# Side-chain substitutions in a minibinder for DNA polymerase III subunit psi

The target is DNA polymerase III subunit psi from Photobacterium.

Target sequence: MKQRDLQLMKAIGLTYWQIRKPGFFPEQEQPMIDLPDTCQLLFVCDEELDEHDRWLFGRILGSMKLTPEQALCIPAAAVEQVREHHLKWCWVAGCEAAHPAGCQLLTSPSLKSMHTNPGAKKALWQQICSYDA

Starting binder sequence: SKISVKEFKEILKKYGFTWDEIIDIFKDNNPEKAKLLEKAEENDEDDVDDEEVQRLMSKIVEKLIIMFGN

All structures here are computed, and every effect on binding is a prediction drawn from them rather than a measurement.

## Ile66Tyr and Met67Leu

Problem: Are the binder substitutions Ile66Tyr and Met67Leu predicted to improve binding?

Solution: No, they make it much worse. In the starting binder, our first working design, Ile66 rests against target Gly62 and Ser63, while Met67 reaches target Ile60, Lys121, Leu124 and Trp125. The candidate has no reliable pose. Tyrosine may be too bulky, or leucine too short.

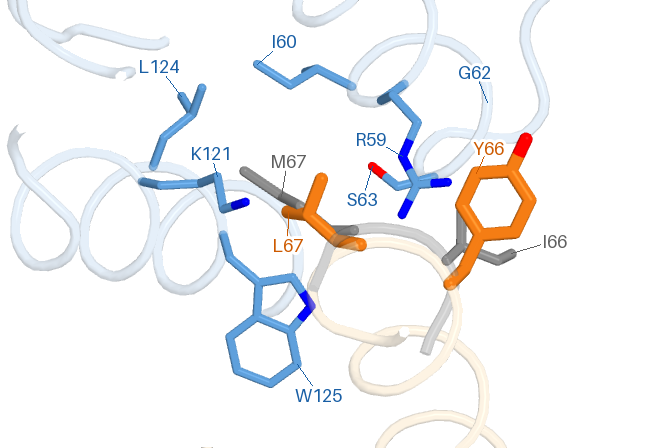
Met67Leu and Ile66Tyr, with old side chains gray, new ones orange, and target residues, including Ile60, Ser63 and Trp125, blue. Only one of the repeated predictions is pictured each time, with dashes for its possible hydrogen bonds; the text counts only contacts that most of the models share.

## Phe17Leu and Ile60Glu

Problem: State whether Phe17Leu with Ile60Glu is favourable or unfavourable for predicted binding.

Solution: Strongly unfavourable. Loop residue Phe17 normally lies against target Lys122, Trp125 and Gln126, and binder Ile60 also meets that tryptophan. The candidate cannot be placed with confidence. Removing a ring and adding a charge probably spoils this hydrophobic cluster.

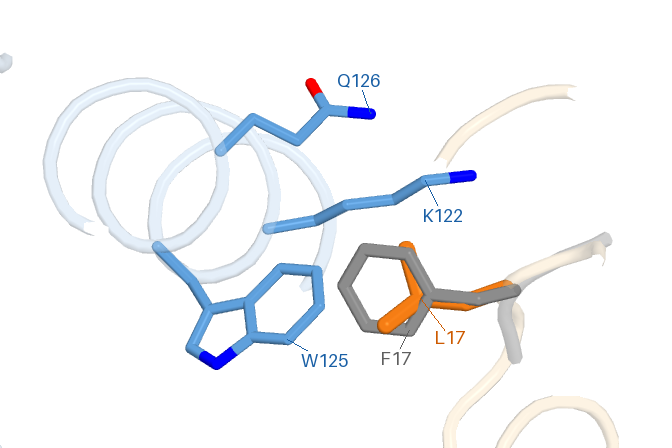
Phe17Leu beside target Lys122, Trp125 and Gln126.

## Glu21Asp and Lys59Gln

Problem: How would you characterise the impact of Glu21Asp and Lys59Gln on the modelled bound state?

Solution: It is destabilised. Asp21 keeps the salt bridge to target Lys122, but Gln59 gives up lysine's faint contact with target Asp132 and Ala133. Elsewhere, binder Phe26 leaves target Cys129, and binder Lys63 leaves target Ala133. Losing a positive charge near the target's acidic end may contribute.

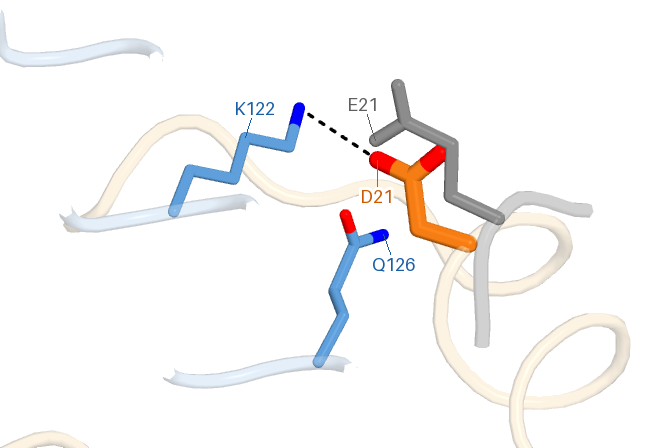
Glu21Asp with target Lys122 and Gln126.

## Asn29Met and Glu62Met

Problem: Classify the predicted effect of Asn29Met and Glu62Met on affinity: enhancing, neutral or detrimental?

Solution: Detrimental. In the working design, loop residue Asn29 touches target Tyr131, and Glu62 pairs with target Lys65. Methionine cannot supply that salt bridge, a possible cause, though the candidate's pose is too uncertain to tell.

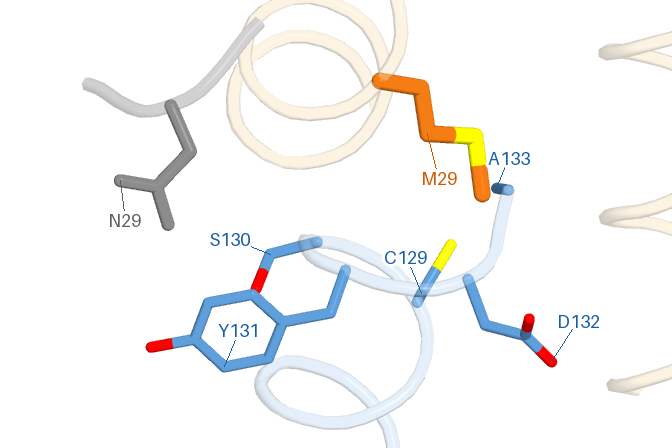
Asn29Met laid onto the earlier design's pose, near target Ser130 and Tyr131.

## Ile60Val, Ile65Glu and Phe68Tyr

Problem: Do Ile60Val, Ile65Glu and Phe68Tyr improve predicted binding?

Solution: No, they weaken it greatly. All lie in the binder's fourth helix, where Ile60 contacts target Trp125, Ile65 grazes target Arg59, and Phe68 meets target Lys121, Lys122 and Trp125. No dependable pose emerges. Each substitution shrinks a nonpolar side chain or adds polarity, and any could be responsible.

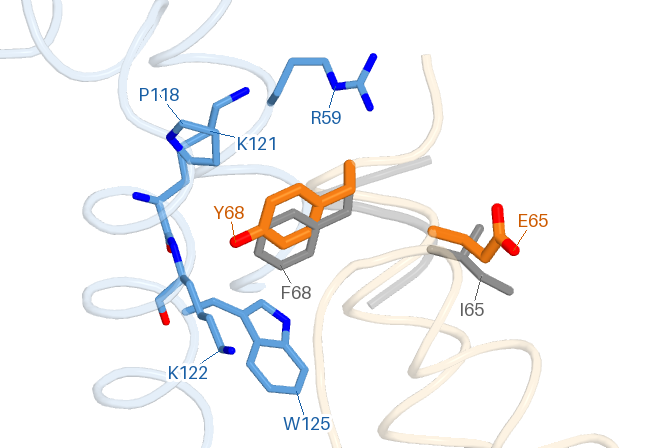
Phe68Tyr and Ile65Glu with target Arg59, Lys121, Lys122 and Trp125.

## Ile22Leu, Leu56Tyr and Met67Phe

Problem: State whether Ile22Leu, Leu56Tyr and Met67Phe together are favourable or unfavourable in the model.

Solution: Unfavourable. Phe67 keeps methionine's partners and adds target Ser63. However, Leu22 only brushes target Trp125, where isoleucine sat firmly, and Tyr56 loses leucine's contact with target Ala133. Binder Lys63 also loses a backbone hydrogen bond to the tryptophan. These losses plausibly outweigh anything the ring adds.

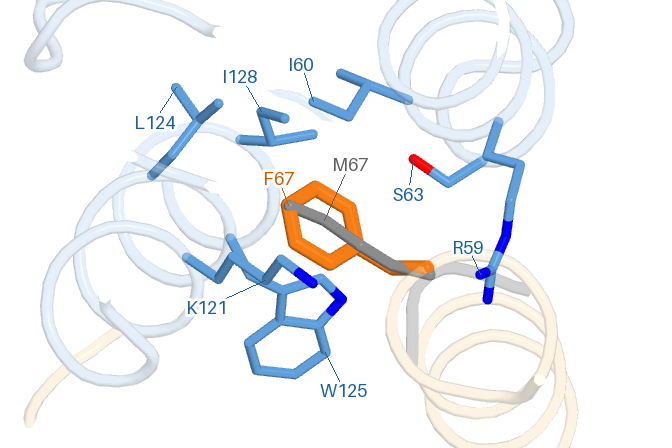
Met67Phe among target Ile60, Ser63, Lys121, Leu124 and Trp125.

## Glu21Tyr, Glu62Asp and Ile66Val

Problem: How do Glu21Tyr, Glu62Asp and Ile66Val affect the modelled bound state?

Solution: They destabilise it. Tyr21 trades the salt bridge with target Lys122 for a hydrogen bond and packing with target Gln126, which binder Phe17 no longer touches. The shorter Asp62 fails to hold target Lys65. Val66 preserves isoleucine's contacts, so the missing charge pairs are the likelier cause.

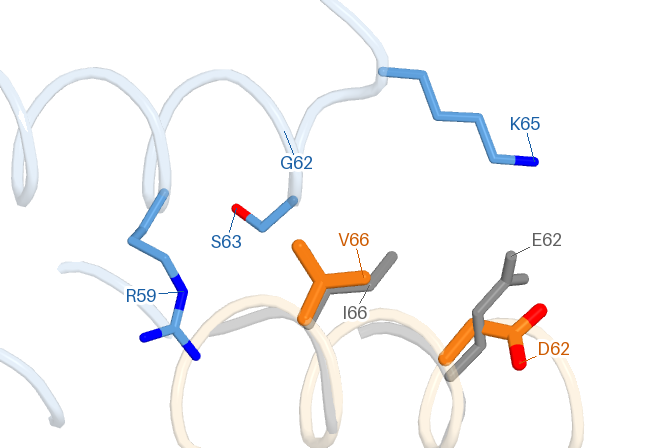
Ile66Val and Glu62Asp with target Arg59, Gly62, Ser63 and Lys65.

## Ile25Val and Met67Phe

Problem: Is the predicted effect of Ile25Val and Met67Phe on affinity enhancing, neutral or detrimental?

Solution: Enhancing. Phe67 retains target Ile60, Lys121, Leu124 and Trp125 and adds Ser63 and Ile128. Val25, in the binder's second helix, releases that tryptophan but stays against target Gln126, Cys129 and Ser130. The ring probably fills the largely hydrophobic site better than methionine, though valine may also help. Both enter the working design.

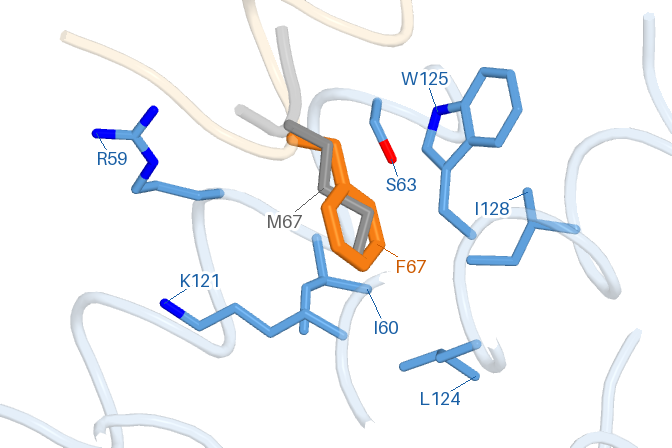
Met67Phe with target Ile60, Ser63, Leu124, Trp125 and Ile128.

## Asn29Gly and Leu64Val

Problem: Are Asn29Gly and Leu64Val expected to improve binding?

Solution: No, they make it far worse. Gly29 loses target Tyr131, and neighbouring binder Asn30 loses its hydrogen bond to the backbone of target Ser130. Val64 still touches target Trp125, as leucine does. Glycine may loosen the loop, while valine is smaller and less suited to a helix.

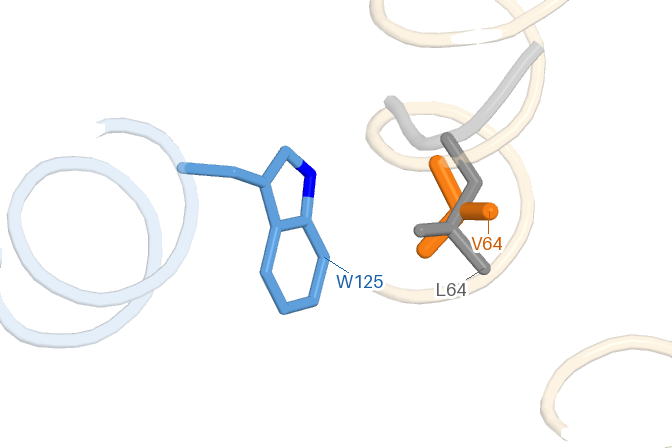
Leu64Val beside target Trp125.

## Glu21Asp and Asn29Lys

Problem: State whether Glu21Asp with Asn29Lys is favourable or unfavourable for predicted binding.

Solution: Neither; it looks neutral. Asp21 keeps its salt bridge to target Lys122 and gains a backbone hydrogen bond with target Gln126. Lys29 still meets target Tyr131. Binder Lys63 picks up target Cys129, while binder Phe26, Asn30 and Lys33 each lose a contact. Gains and losses seem to cancel, and the working design stands.

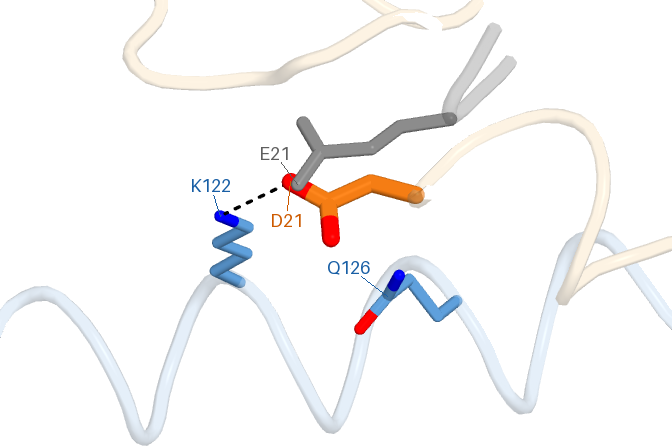
Glu21Asp alongside target Lys122 and Gln126.

## Lys63Asn and Ile66Ser

Problem: Characterise the impact of Lys63Asn and Ile66Ser on the modelled bound state.

Solution: It is destabilised. Asn63 touches and hydrogen-bonds to target Trp125 but loses lysine's links to target Ser63, Asp132 and Ala133, including the salt bridge. Ser66 keeps target Ser63 while losing target Gly62 and a backbone hydrogen bond to target Arg59. Both replacements may be too short.

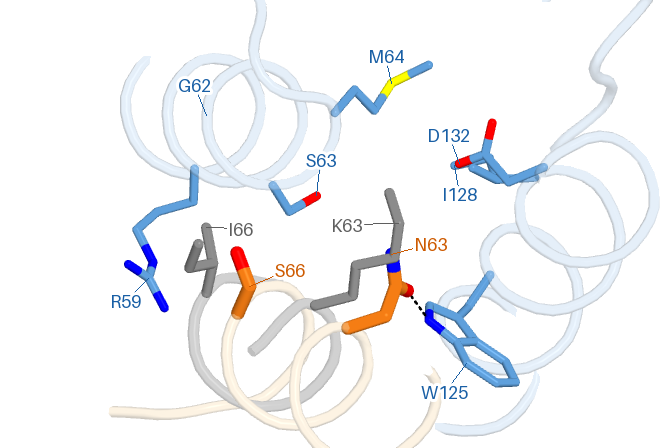
Lys63Asn and Ile66Ser with target Gly62, Ser63, Trp125 and Asp132.

## Lys63Gln and Phe67Val

Problem: Classify the predicted effect of Lys63Gln and Phe67Val on affinity.

Solution: Severely detrimental. Glutamine lacks the charge that pairs binder Lys63 with target Asp132, and valine is much smaller than the ring lying among target Ile60, Leu124, Trp125 and Ile128. An underfilled hydrophobic site is a reasonable guess, but there is no trustworthy pose to confirm it.

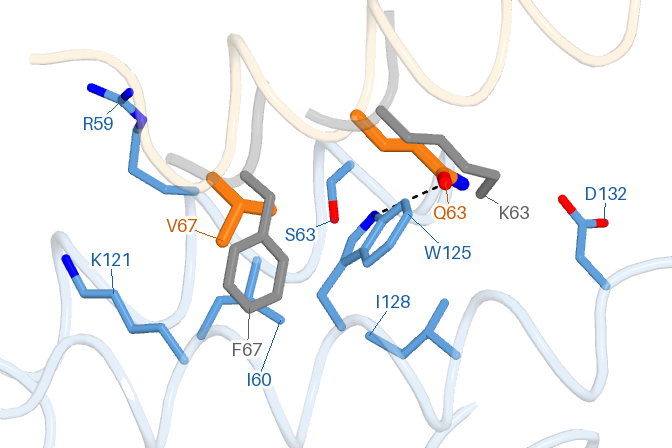
Lys63Gln and Phe67Val with target Ile60, Trp125, Ile128 and Asp132.

## Val25Ile, Lys59Arg and Leu64Met

Problem: Do Val25Ile, Lys59Arg and Leu64Met improve predicted binding?

Solution: Yes. Ile25 regains target Trp125, and Met64 maintains leucine's contact with it. Where Lys59 only skims target Ala133, arginine settles against it and forms a salt bridge with target Asp132. The gains apparently outweigh arginine's closeness to the like-charged target Lys65, and the loss of binder Asn29's contact with target Tyr131 and binder Lys33's packing against target Ala133. All three join the working design, with credit unresolved.

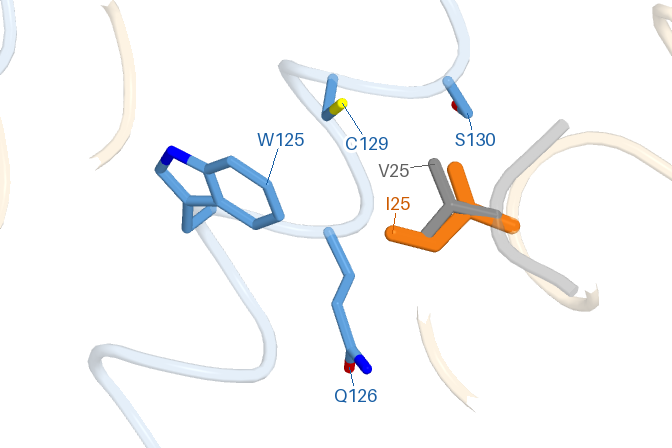
Val25Ile with target Trp125, Gln126, Cys129 and Ser130.

## Glu21Asp and Phe26Asn

Problem: State whether Glu21Asp with Phe26Asn is favourable or unfavourable in the model.

Solution: Strongly unfavourable. Asp21 still pairs with target Lys122, but Asn26 retains little of phenylalanine's packing against target Cys129 and Ala133. Binder Leu56 and Lys63 lose contacts too, although binder Asn29 gains a hydrogen bond to target Ser130. Since Glu21Asp also appears in a neutral candidate, suspicion falls on the polar Asn26.

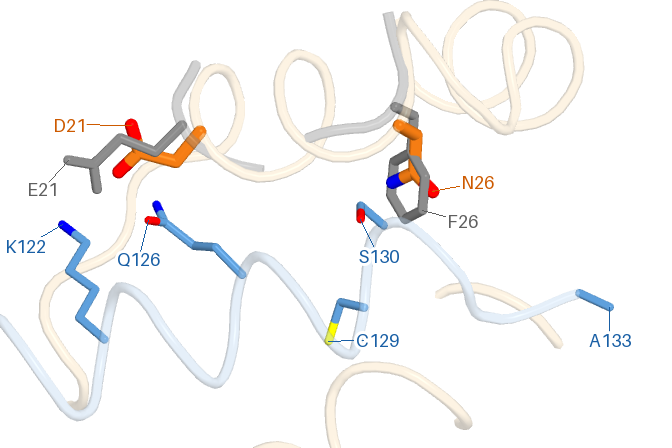
Phe26Asn and Glu21Asp with target Lys122, Cys129 and Ala133.

## Lys63Asn and Met64Lys

Problem: What do Lys63Asn and Met64Lys do to the modelled bound state?

Solution: They destabilise it greatly. Both binder positions normally contact target Trp125, and Lys63 also pairs with target Asp132. The candidate finds no convincing pose. Shortening one side chain and charging its nonpolar neighbour may leave the tryptophan poorly enclosed.

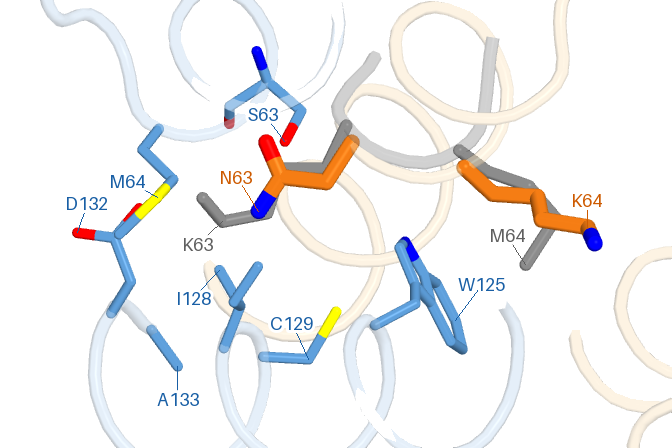
Lys63Asn and Met64Lys near target Trp125 and Asp132.

## Ile25Val and Phe26Leu

Problem: Classify the predicted effect of Ile25Val and Phe26Leu: enhancing, neutral or detrimental?

Solution: Enhancing. Val25 again releases target Trp125, while Leu26 leaves target Cys129 and scarcely reaches target Ala133. However, binder Asn29 and Lys33 recover their packing against target Tyr131 and Ala133, respectively. Smaller side chains may let this region settle better. Unlike asparagine, leucine stays hydrophobic, perhaps supporting the binder's fold. Both substitutions pass into the working design.

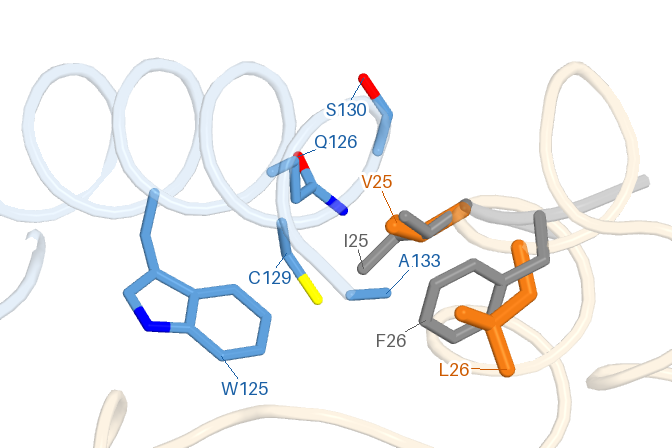
Ile25Val and Phe26Leu with target Trp125, Cys129 and Ala133.

## Asn29Thr and Ile66Gln

Problem: Are Asn29Thr and Ile66Gln predicted to improve binding?

Solution: No, they make it worse. Thr29 preserves asparagine's contacts with target Ser130 and Tyr131. Gln66 stays against target Gly62 and Ser63, and both it and binder Ile65 gain backbone hydrogen bonds with target Arg59. The contacts do not explain the decline.

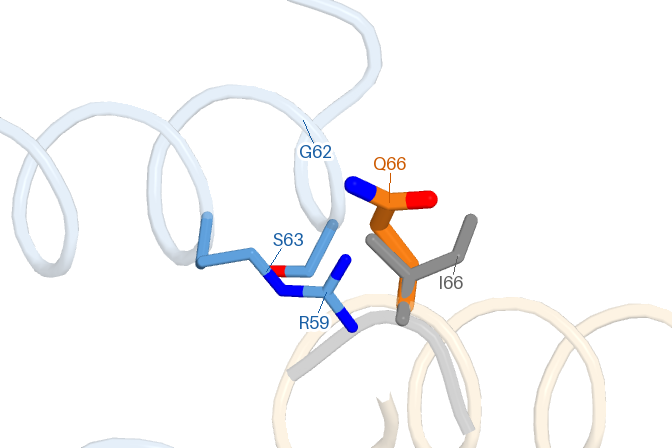
Ile66Gln with target Arg59, Gly62 and Ser63.

## Arg59His, Lys63Gln and Gly69Phe

Problem: State whether Arg59His, Lys63Gln and Gly69Phe together are favourable or unfavourable for predicted binding.

Solution: Neither; they look neutral. Both salt bridges to target Asp132 disappear. His59 keeps a hydrogen bond to that residue's backbone and packs against target Ala133, while Gln63 keeps target Trp125 and adds target Ser63. Phe69 retains glycine's backbone hydrogen bond with target Arg59. New packing may offset the lost charges, which suggests that valine is the main liability in Lys63Gln with Phe67Val. The working design is unchanged.

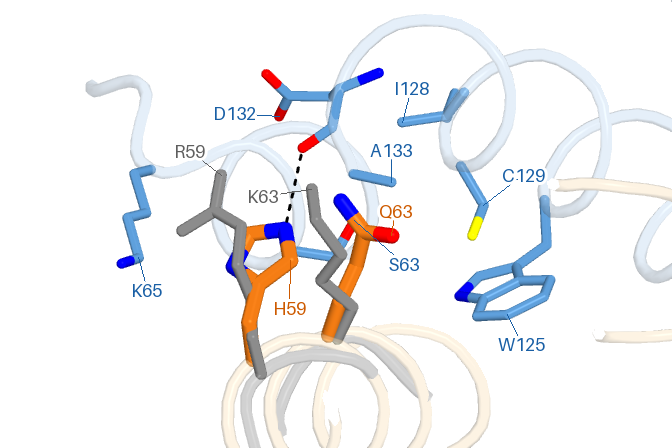
Lys63Gln and Arg59His with target Ser63, Trp125, Asp132 and Ala133.

## The resulting design

The best design overall carries Ile25Val, Phe26Leu, Lys59Arg, Leu64Met and Met67Phe. It is predicted to bind far better than the starting binder, with a confidently modelled interface.

Final binder sequence: SKISVKEFKEILKKYGFTWDEIIDVLKDNNPEKAKLLEKAEENDEDDVDDEEVQRLMSRIVEKMIIFFGN

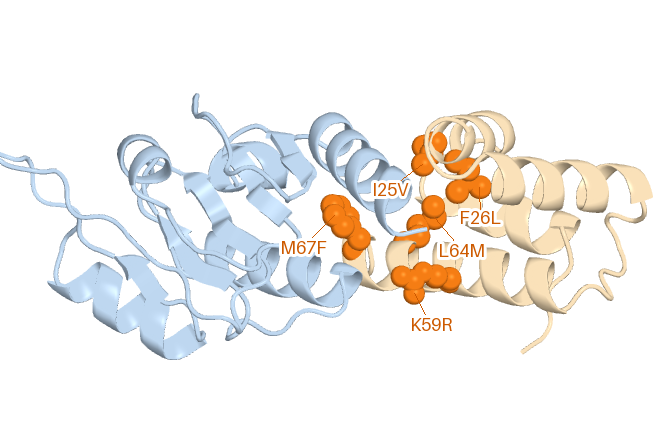
The final complex, with the target pale blue, the binder pale orange, and side chains that differ from the start as orange spheres.

## What this target wants

Since substitutions always come in groups, individual preferences are inferences. Above all, the predictions favour hydrophobic enclosure of target Trp125 by binder Phe17, Ile22, Ile60, Met64, Phe67 and Phe68. Position 67 appears to want a large aromatic side chain that also reaches target Ile60, Leu124 and Ile128. Binder Ile66 covers target Gly62 and Ser63, and no candidate replacing it does as well.

Along the target helix bearing Cys129, the predictions favour moderately sized nonpolar residues at binder positions 25 and 26, with Asn29 reaching target Ser130 and Tyr131. At the edges, they favour an acid at binder position 21 for target Lys122, and glutamate at 62 for target Lys65. Binder Arg59 and Lys63 complement target Asp132, although those salt bridges appear replaceable.

The predictions argue against charges at binder positions 60 and 64, valine at 60, 64 or 67, asparagine at 26 or 63, and glycine at 29.